Designing a nanobody against a Bradyrhizobium PEP-CTERM protein

The target is a PEP-CTERM protein-sorting domain-containing protein from Bradyrhizobium. Its site combines strands bearing hydrophobic side chains with loops that offer backbone hydrogen bonds.

Target sequence: MWFKSIVVAAGLAVVAMGSTEASASQFLANGSFETGDFTGWNLTGDQGLVFVVDGSAVPYVGGGVTQGAQQGSFYVYEGPVGSEAILSQTFADTIGATLTISGWVTGDGSQPSDVRFLFNGIELGAVNPVPDQQWTQYVFTAIATGNDTFSVAFQNDNSFNGLDNFSVSNISAVPESGTWALMLLGFAGLGALRYYRNRTSVV

Starting nanobody: EVQLVESGGGLVQAGGSLRLSCVASGIDVDMYAMAWYRQPPGNERDWVATILGDQRNYADSVKGRFTVSRDNAKNTLYLQMNSLEPEDTATYYCWDYFNDIWGQGTLVTVSS

Modelled complex:
């Protein structure tokens, strides 16, 4: 005896659409530079060749930045010579929380060049040299100490790098609520199918 | 051939003003990043100001006193220097980033 168990599959599909990553724990202001300037950032060091540019209006000369901004309309176009410039922000956070730190980098492979990601002055990692690459995301983690500073330090003696879409967020890592809901509905669905099969078994 | 020619330097008293010019040939002044540098007597070249498109960056020592600008019709980069101090005494150079070309420089002397 064969039944179509039609009801269970519909419930699973509806819940998958209900979740997005919450942005409430973003600690950086103006992380994608959409103000068209460095509002929210402290710029120090060798800052003469550090710009926020409109990716649709400024042609990249001398390098492999290929498609304008990674996100939105604006990005950082930078090439300090002989020494680094530094962009930084300081923010309050909850001691002991895991932070996810990320940013996007593009370049044409010119050397010497580097982009270094720092947390409280300590290097998390470096792109050295910056390769000939399309926009590429770099991701790190750090532990919050209550009042913390994210910095990016960079230079390119013979060309420019592109930087965009920096993020520092709380990785308290609530999985997408849709993922949890799908898992729970999956288990409930399997339980319902098992229960239904048992009730329809021949006596 | 790319050439940059600076002019407008001279002797000025502290608190005075000067405007430097950099006439470019072989490139357009609004196409690439261009900058002013200065070399004080007996010292290294120091960055002063940079222009790219509508963006203008300044060294901390000159912010609020110096302004970089351009006149595309004359293919000329300018540095307006106000409230000059003796520490501003230097040879000022125009620089074209893309071709790595420097002008010959123009001397600015600020007397106390």
């Amino acid at each position: 005896m064969w039944f179509k168990s039609i009801v269970v599959a519909a419930g699973l599909a509806v819940v998958a659409m209900g979740s997005t990553e919450a942005s409430a724990s973003q600690f950086l202001a103006n992380g994608s530079f959409e103000t068209g300037d460095f509002t929210g950032w402290n710029l120090t060091g060798d800052q003469g060749l550090v710009f926020v540019v409109d990716g649709s209006a400024v042609p990249y000369v001398g390098g492999g930045v290929t498609q304008g901004a990674q996100q939105g309309s604006f990005y950082v176009y930078e090439g300090p010579v002989g020494s680094e410039a530094i962009l930084s922000q300081t923010f309050a956070d909850t001691i002991g929380a895991t932070l996810t730190i990320s940013g996007w980098v593009t370049g044409d492979g010119s050397q010497p060049s580097d982009v270094r990601f720092l947390f409280n002055g300590i290097e998390l990692g470096a792109v050295n040299p910056v390769p000939d690459q399309q926009w590429t995301q770099y991701v790190f983690t750090a532990i919050a100490t209550g009042n913390d500073t994210f910095s990016v330090a960079f230079q390119n003696d013979n060309s420019f790098n592109g930087l965009d879409n920096f993020s520092v967020s709380n990785i308290s890592a609530v999985p997408e609520s849709g993922t949890w809901a799908l898992m729970l509905l999956g288990f409930a669905g399997l339980g319902a199918l098992r229960y239904y099969r048992n009730r329809t078994s021949v006596v | 051939e790319v050439q940059l020619v600076e002019s407008g330097g001279g002797l000025v008293q502290a608190g005075g003003s000067l405007r430097l010019s950099c006439v470019a040939s072989g490139i357009d002044v609004d196409m690439y990043a261009m900058a002013w540098y200065r070399q004080p007597p007996g010292n290294e070249r120091d960055w002063v100001a940079t222009i790219l498109g509508d963006q203008r960056n300044y060294a901390d020592s000159v912010k609020g006193r110096f302004t970089v600008s351009r006149d595309n019709a004359k293919n000329t980069l300018y540095l307006q220097m106000n409230s000059l101090e003796p520490e501003d005494t230097a040879t000022y150079y125009c620089w074209d980033y893309f071709n790595d070309i420097w002008g010959q420089g123009t001397l600015v002397t600020v007397s106390s």

On the target, the strands contribute V50 through V53, Y77 and N156, while the loops include G48, L49, V58, G79, V81 and D157 through F160. All structures and binding effects here are computed predictions, not experimental findings.

Each candidate makes replacements in the parent, the best design so far. Numbering is sequential along each chain, and residues belong to the binder unless marked as the target's.

1. In CDR2, L52 rests against target F51 and Y77, while Q55 touches target F51 and hydrogen-bonds to the backbone of target V52. In CDR3, F98 grazes target G62. How does L52→F + Q55→I + F98→N rate for binding? Prediction: Harmful, most likely. No reliable pose emerges. Isoleucine cannot make a side-chain hydrogen bond, but any of the replacements could be responsible.

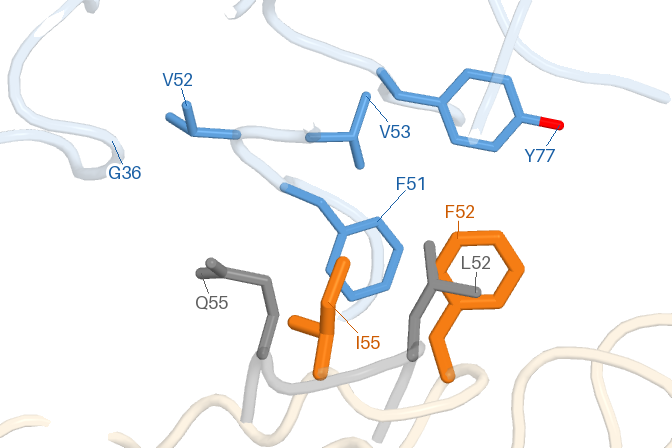
Q55→I and L52→F near target F51, V52 and Y77, with old side chains gray, new ones orange and target residues blue. Dashes in these pictures mark polar contacts in a single prediction; a bond that most other predictions lack is treated as absent in the text.

2. A33 in CDR1 lightly brushes target L49, L52 meets target F51 and Y77, and F98 skims target G62. Does A33→R + L52→Y + F98→Y make the binder less effective? Prediction: Yes, far less effective. The binder cannot be placed with confidence. Every side chain grows, so crowding is plausible.

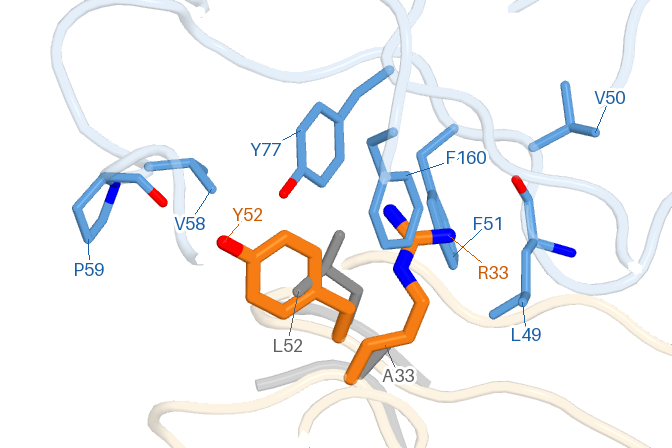
L52→Y and A33→R, overlaid on the parent's pose near target L49, F51 and Y77.

3. Y32 in CDR1 touches target V61. N57 in CDR2 contacts target F51 and hydrogen-bonds to the backbone of target V50. Y97 in CDR3 lies against target L49, S159 and F160, bonding to that serine's backbone. What is the likely effect of Y32→G + N57→L + Y97→G? Prediction: Likely a large loss in binding. The pose is uncertain, perhaps because two rings and a polar amide disappear together.

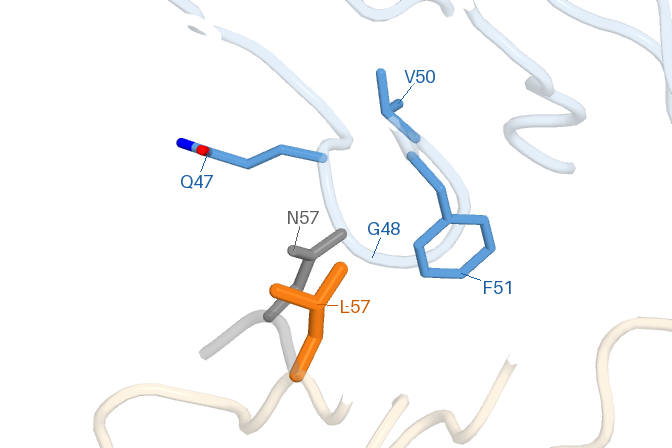
N57→L beside target G48, V50 and F51.

4. L52 and N57 both meet target F51, while Y97 reaches target L49, S159 and F160. How does L52→I + N57→S + Y97→H rate? Prediction: Very harmful, most likely. No dependable arrangement is found. These fairly mild replacements alter shape and reach, which may matter more than general chemical resemblance.

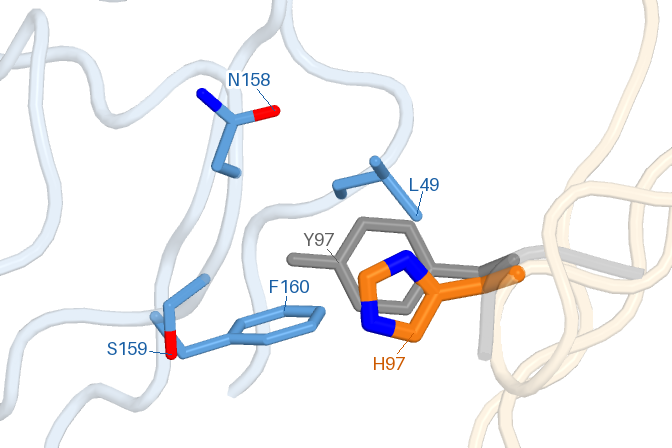
Y97→H, overlaid on the parent's pose near target L49, S159 and F160.

5. Y97 combines packing against target L49 and F160 with its bond to target S159. Does Y97→S alone weaken binding? Prediction: Yes, binding is weaker. The model settles on no clear pose. Serine keeps a hydroxyl but probably lacks the reach and surface of tyrosine.

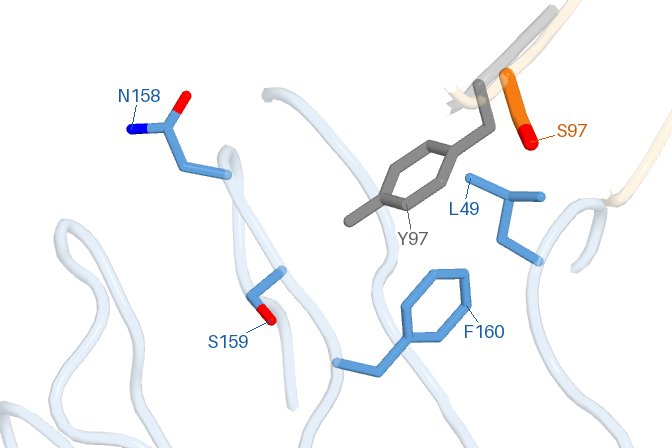
Y97→S beside target L49, S159 and F160.

6. Y97 still leans on the hydrophobic target residues L49 and F160. What is the likely effect of Y97→L? Prediction: Likely a large loss in binding. Placement is again unreliable. Hydrophobicity alone seems insufficient here, though there are no contacts to explain why leucine fares worse than serine.

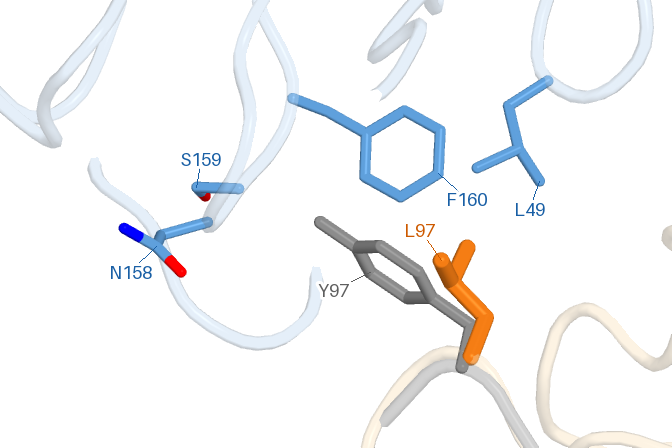
Y97→L, overlaid on the parent's pose near target L49, S159 and F160.

7. Q55 bonds to the backbone of target V52, and Y97 to that of target S159. How does Q55→M + Y97→R rate? Prediction: Beneficial, most likely. M55 gives up its hydrogen bond and nestles against target F51, V53 and P59. R97 contacts target L49, V81 and F160 and bonds to the backbone of target G79, N156 and S159, while W95 gains contact with target V81. Methionine plausibly suits the hydrophobic strand, and arginine offers a long stem ending in several hydrogen-bond donors. Their contributions are not separated, and both pass into the new parent.

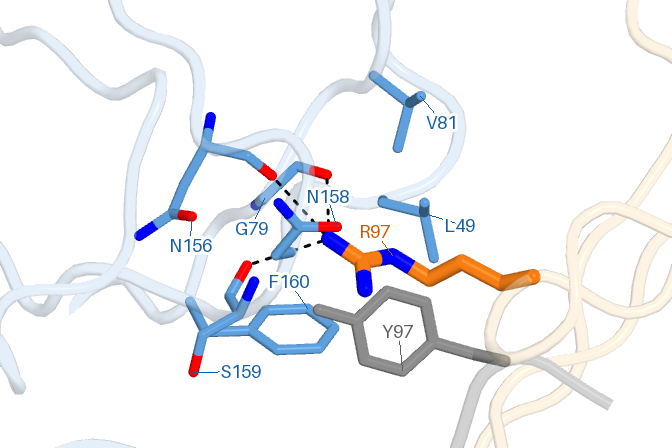
Y97→R among target L49, G79, N156, S159 and F160.

8. R97 now reaches the backbone of target G79, N156 and S159. Does R97→A make the binder less effective? Prediction: Yes, far less effective. A97 touches only target L49. This single replacement suggests that arginine's bonds and wider packing carry much of the interface.

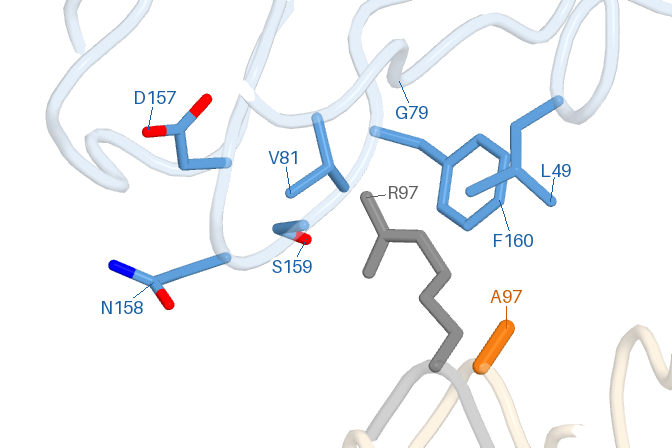
R97→A near target L49, G79, S159 and F160.

9. In CDR2, T50 bonds to the backbone of target G48, and N57 to that of target V50. What is the likely effect of T50→L + N57→W? Prediction: Likely a large loss in binding. No convincing complex results. Bulkier, less polar side chains may fit poorly so close to the target backbone.

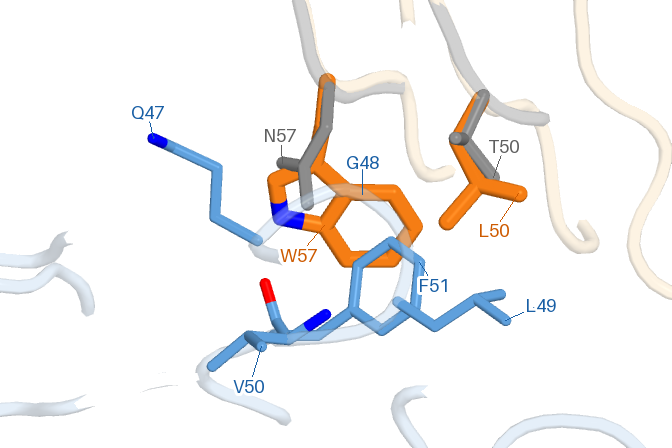
N57→W and T50→L, overlaid on the parent's pose near target G48, V50 and F51.

10. G53 in CDR2 has no lasting contact with the target. How does G53→L rate? Prediction: Beneficial, most likely. L53 reaches target V58, probably adding hydrophobic packing where glycine offers none. This candidate becomes the parent.

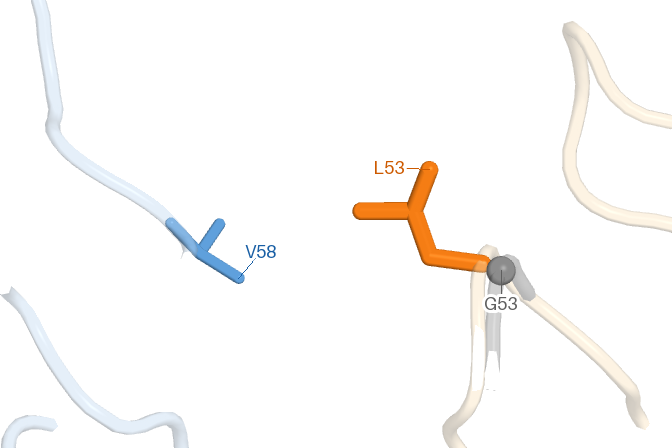
G53→L beside target V58.

11. T50 bonds to the backbone of target G48, L53 touches target V58, and N57 now bonds to the backbone of target G48 and V50. Does T50→I + L53→Y + N57→D weaken binding? Prediction: Yes, greatly. The pose is unresolved. Aspartate lacks asparagine's donor group and could repel backbone carbonyls, although its effect is not isolated.

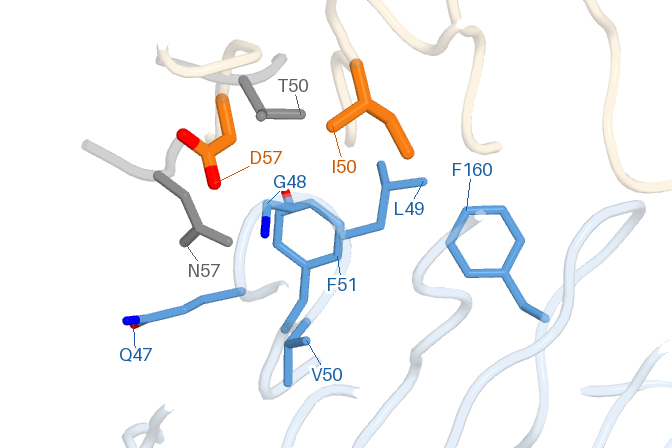
N57→D and T50→I near target G48, L49, V50 and F51.

12. D28 in CDR1 and D54 in CDR2 make no consistent target contact, whereas R97 bonds to target G79, N156 and S159. What is the likely effect of D28→I + D54→N + R97→H? Prediction: Likely a loss in binding. I28 and N54 remain unengaged, and N57 loses its bond to target G48. H97 touches target L49 and F160 but makes no backbone bonds, probably because it is too short.

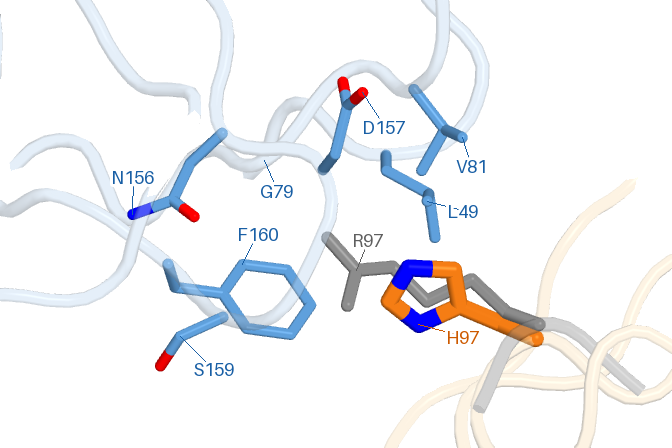
R97→H among target L49, G79, N156 and F160.

13. Besides bonding to backbone, R97 lies along target L49, V81 and F160. How does R97→I rate? Prediction: Very harmful, most likely. I97 retains only target L49, which W95 stops touching. F98 gains contact with target F160, apparently too little to offset the missing bonds and packing.

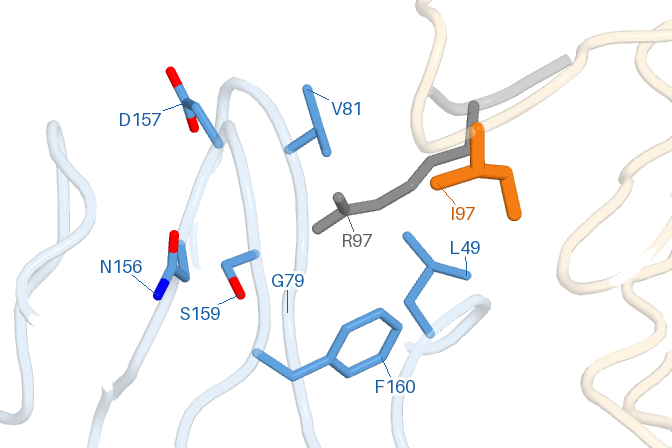
R97→I among target L49, V81, S159 and F160.

14. R97 holds the same contacts as before candidate 8, but the parent now includes L53. Does R97→A make this binder less effective? Prediction: Yes, far less effective. This time no trustworthy pose appears, suggesting that L53 cannot stand in for the arginine.

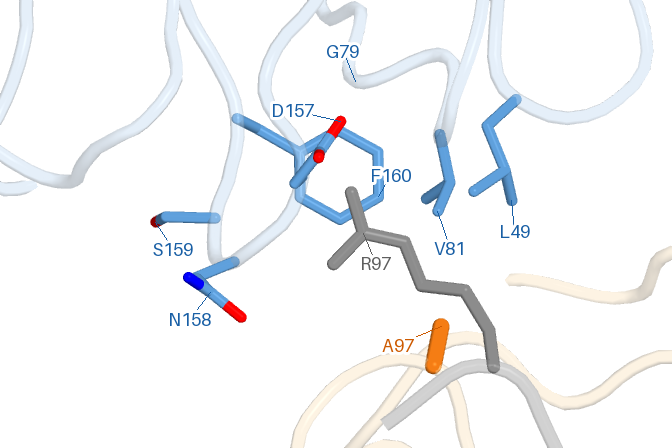
R97→A near target L49, G79, V81 and F160.

15. A33 just brushes target L49, T50 touches and bonds to target G48, and N99 in CDR3 has no stable target contact. What is the likely effect of A33→V + T50→I + N99→D? Prediction: Likely a gain in binding. V33 meets target F160, I50 packs against target G48 and L49 without the hydrogen bond, and D99 stays unengaged. N57 adds packing against target G48, and R97 a backbone bond to target D157. Contacts lapse between L52 and target F160 and between R97 and target V81. Better hydrophobic filling may explain the gain, though no single replacement can claim it. All three carry forward.

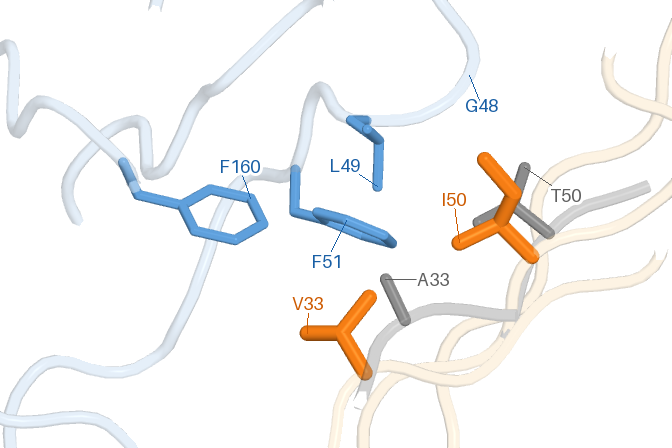
T50→I and A33→V beside target G48, L49 and F160.

16. R97 now bonds to the backbone of target G79, N156, D157 and S159. How does R97→E rate? Prediction: Very harmful, most likely. E97 touches only target F160, and N57 loses contact with target F51. A carboxylate cannot donate hydrogen bonds to backbone carbonyls, which probably accounts for the loss.

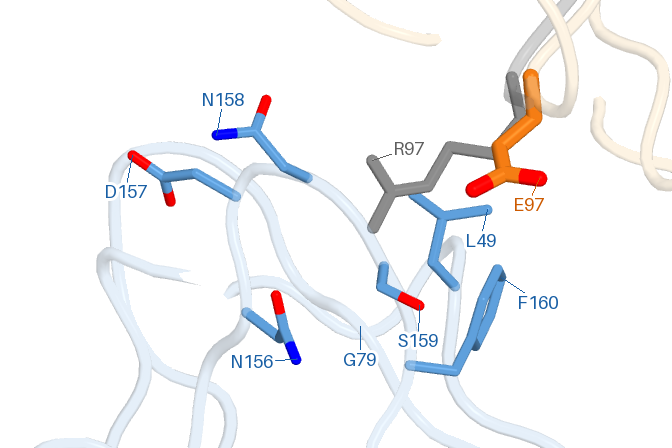
R97→E among target G79, N156, D157, S159 and F160.

17. L52 rests on target F51 and Y77, while R97 pairs its backbone bonds with packing against target L49 and F160. Does L52→M + R97→L weaken binding? Prediction: Yes, greatly. M52 keeps its partners and adds target V58. L97 preserves the packing but loses the bonds, the likelier cause given the other replacements there.

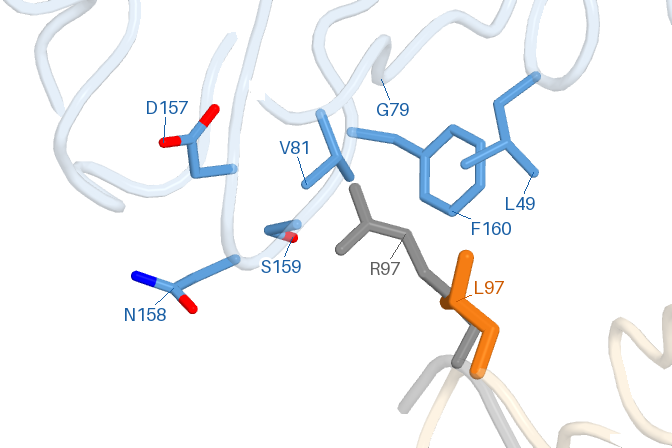
R97→L among target L49, G79, D157 and F160.

The best design is candidate 15, predicted to bind far better than the start. It carries A33→V + T50→I + G53→L + Q55→M + Y97→R + N99→D.

Final nanobody: EVQLVESGGGLVQAGGSLRLSCVASGIDVDMYVMAWYRQPPGNERDWVAIILLDMRNYADSVKGRFTVSRDNAKNTLYLQMNSLEPEDTATYYCWDRFDDIWGQGTLVTVSS

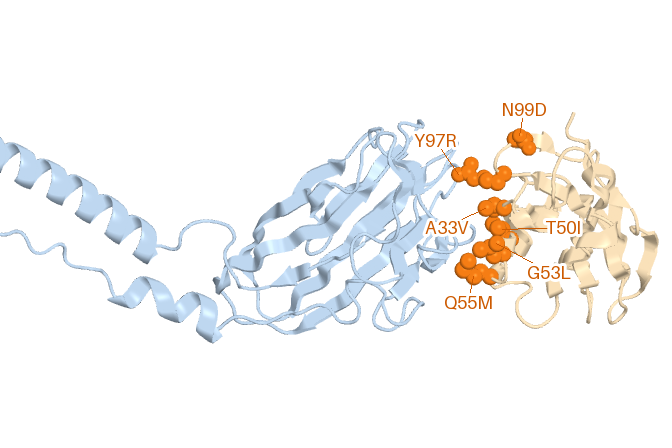
The final complex, with the target pale blue, the binder pale orange and side chains that differ from the start as orange spheres.

Above all, the predictions favor arginine at binder position 97, lying along target L49 and F160 and bonding to the backbone of target G79, N156, D157 and S159. They also favor keeping N57, a compact amide that bonds to target G48 and V50. Every candidate replacing it fares much worse, although each carries other replacements too.

Around these polar anchors, the favored side chains are hydrophobic. V33 and F98 meet target F160, I50 and W95 meet target L49, L52 and M55 cover target F51, and framework W47 rests on target Q47 and G48. Leucine is also preferred to glycine at 53, although its contact with target V58 is absent from the final modelled interface.

The predictions argue against small, purely hydrophobic or acidic residues at 97. On the weaker evidence of combined replacements, they also discourage histidine there, aromatic rings at 52 and giving up the asparagine at 57.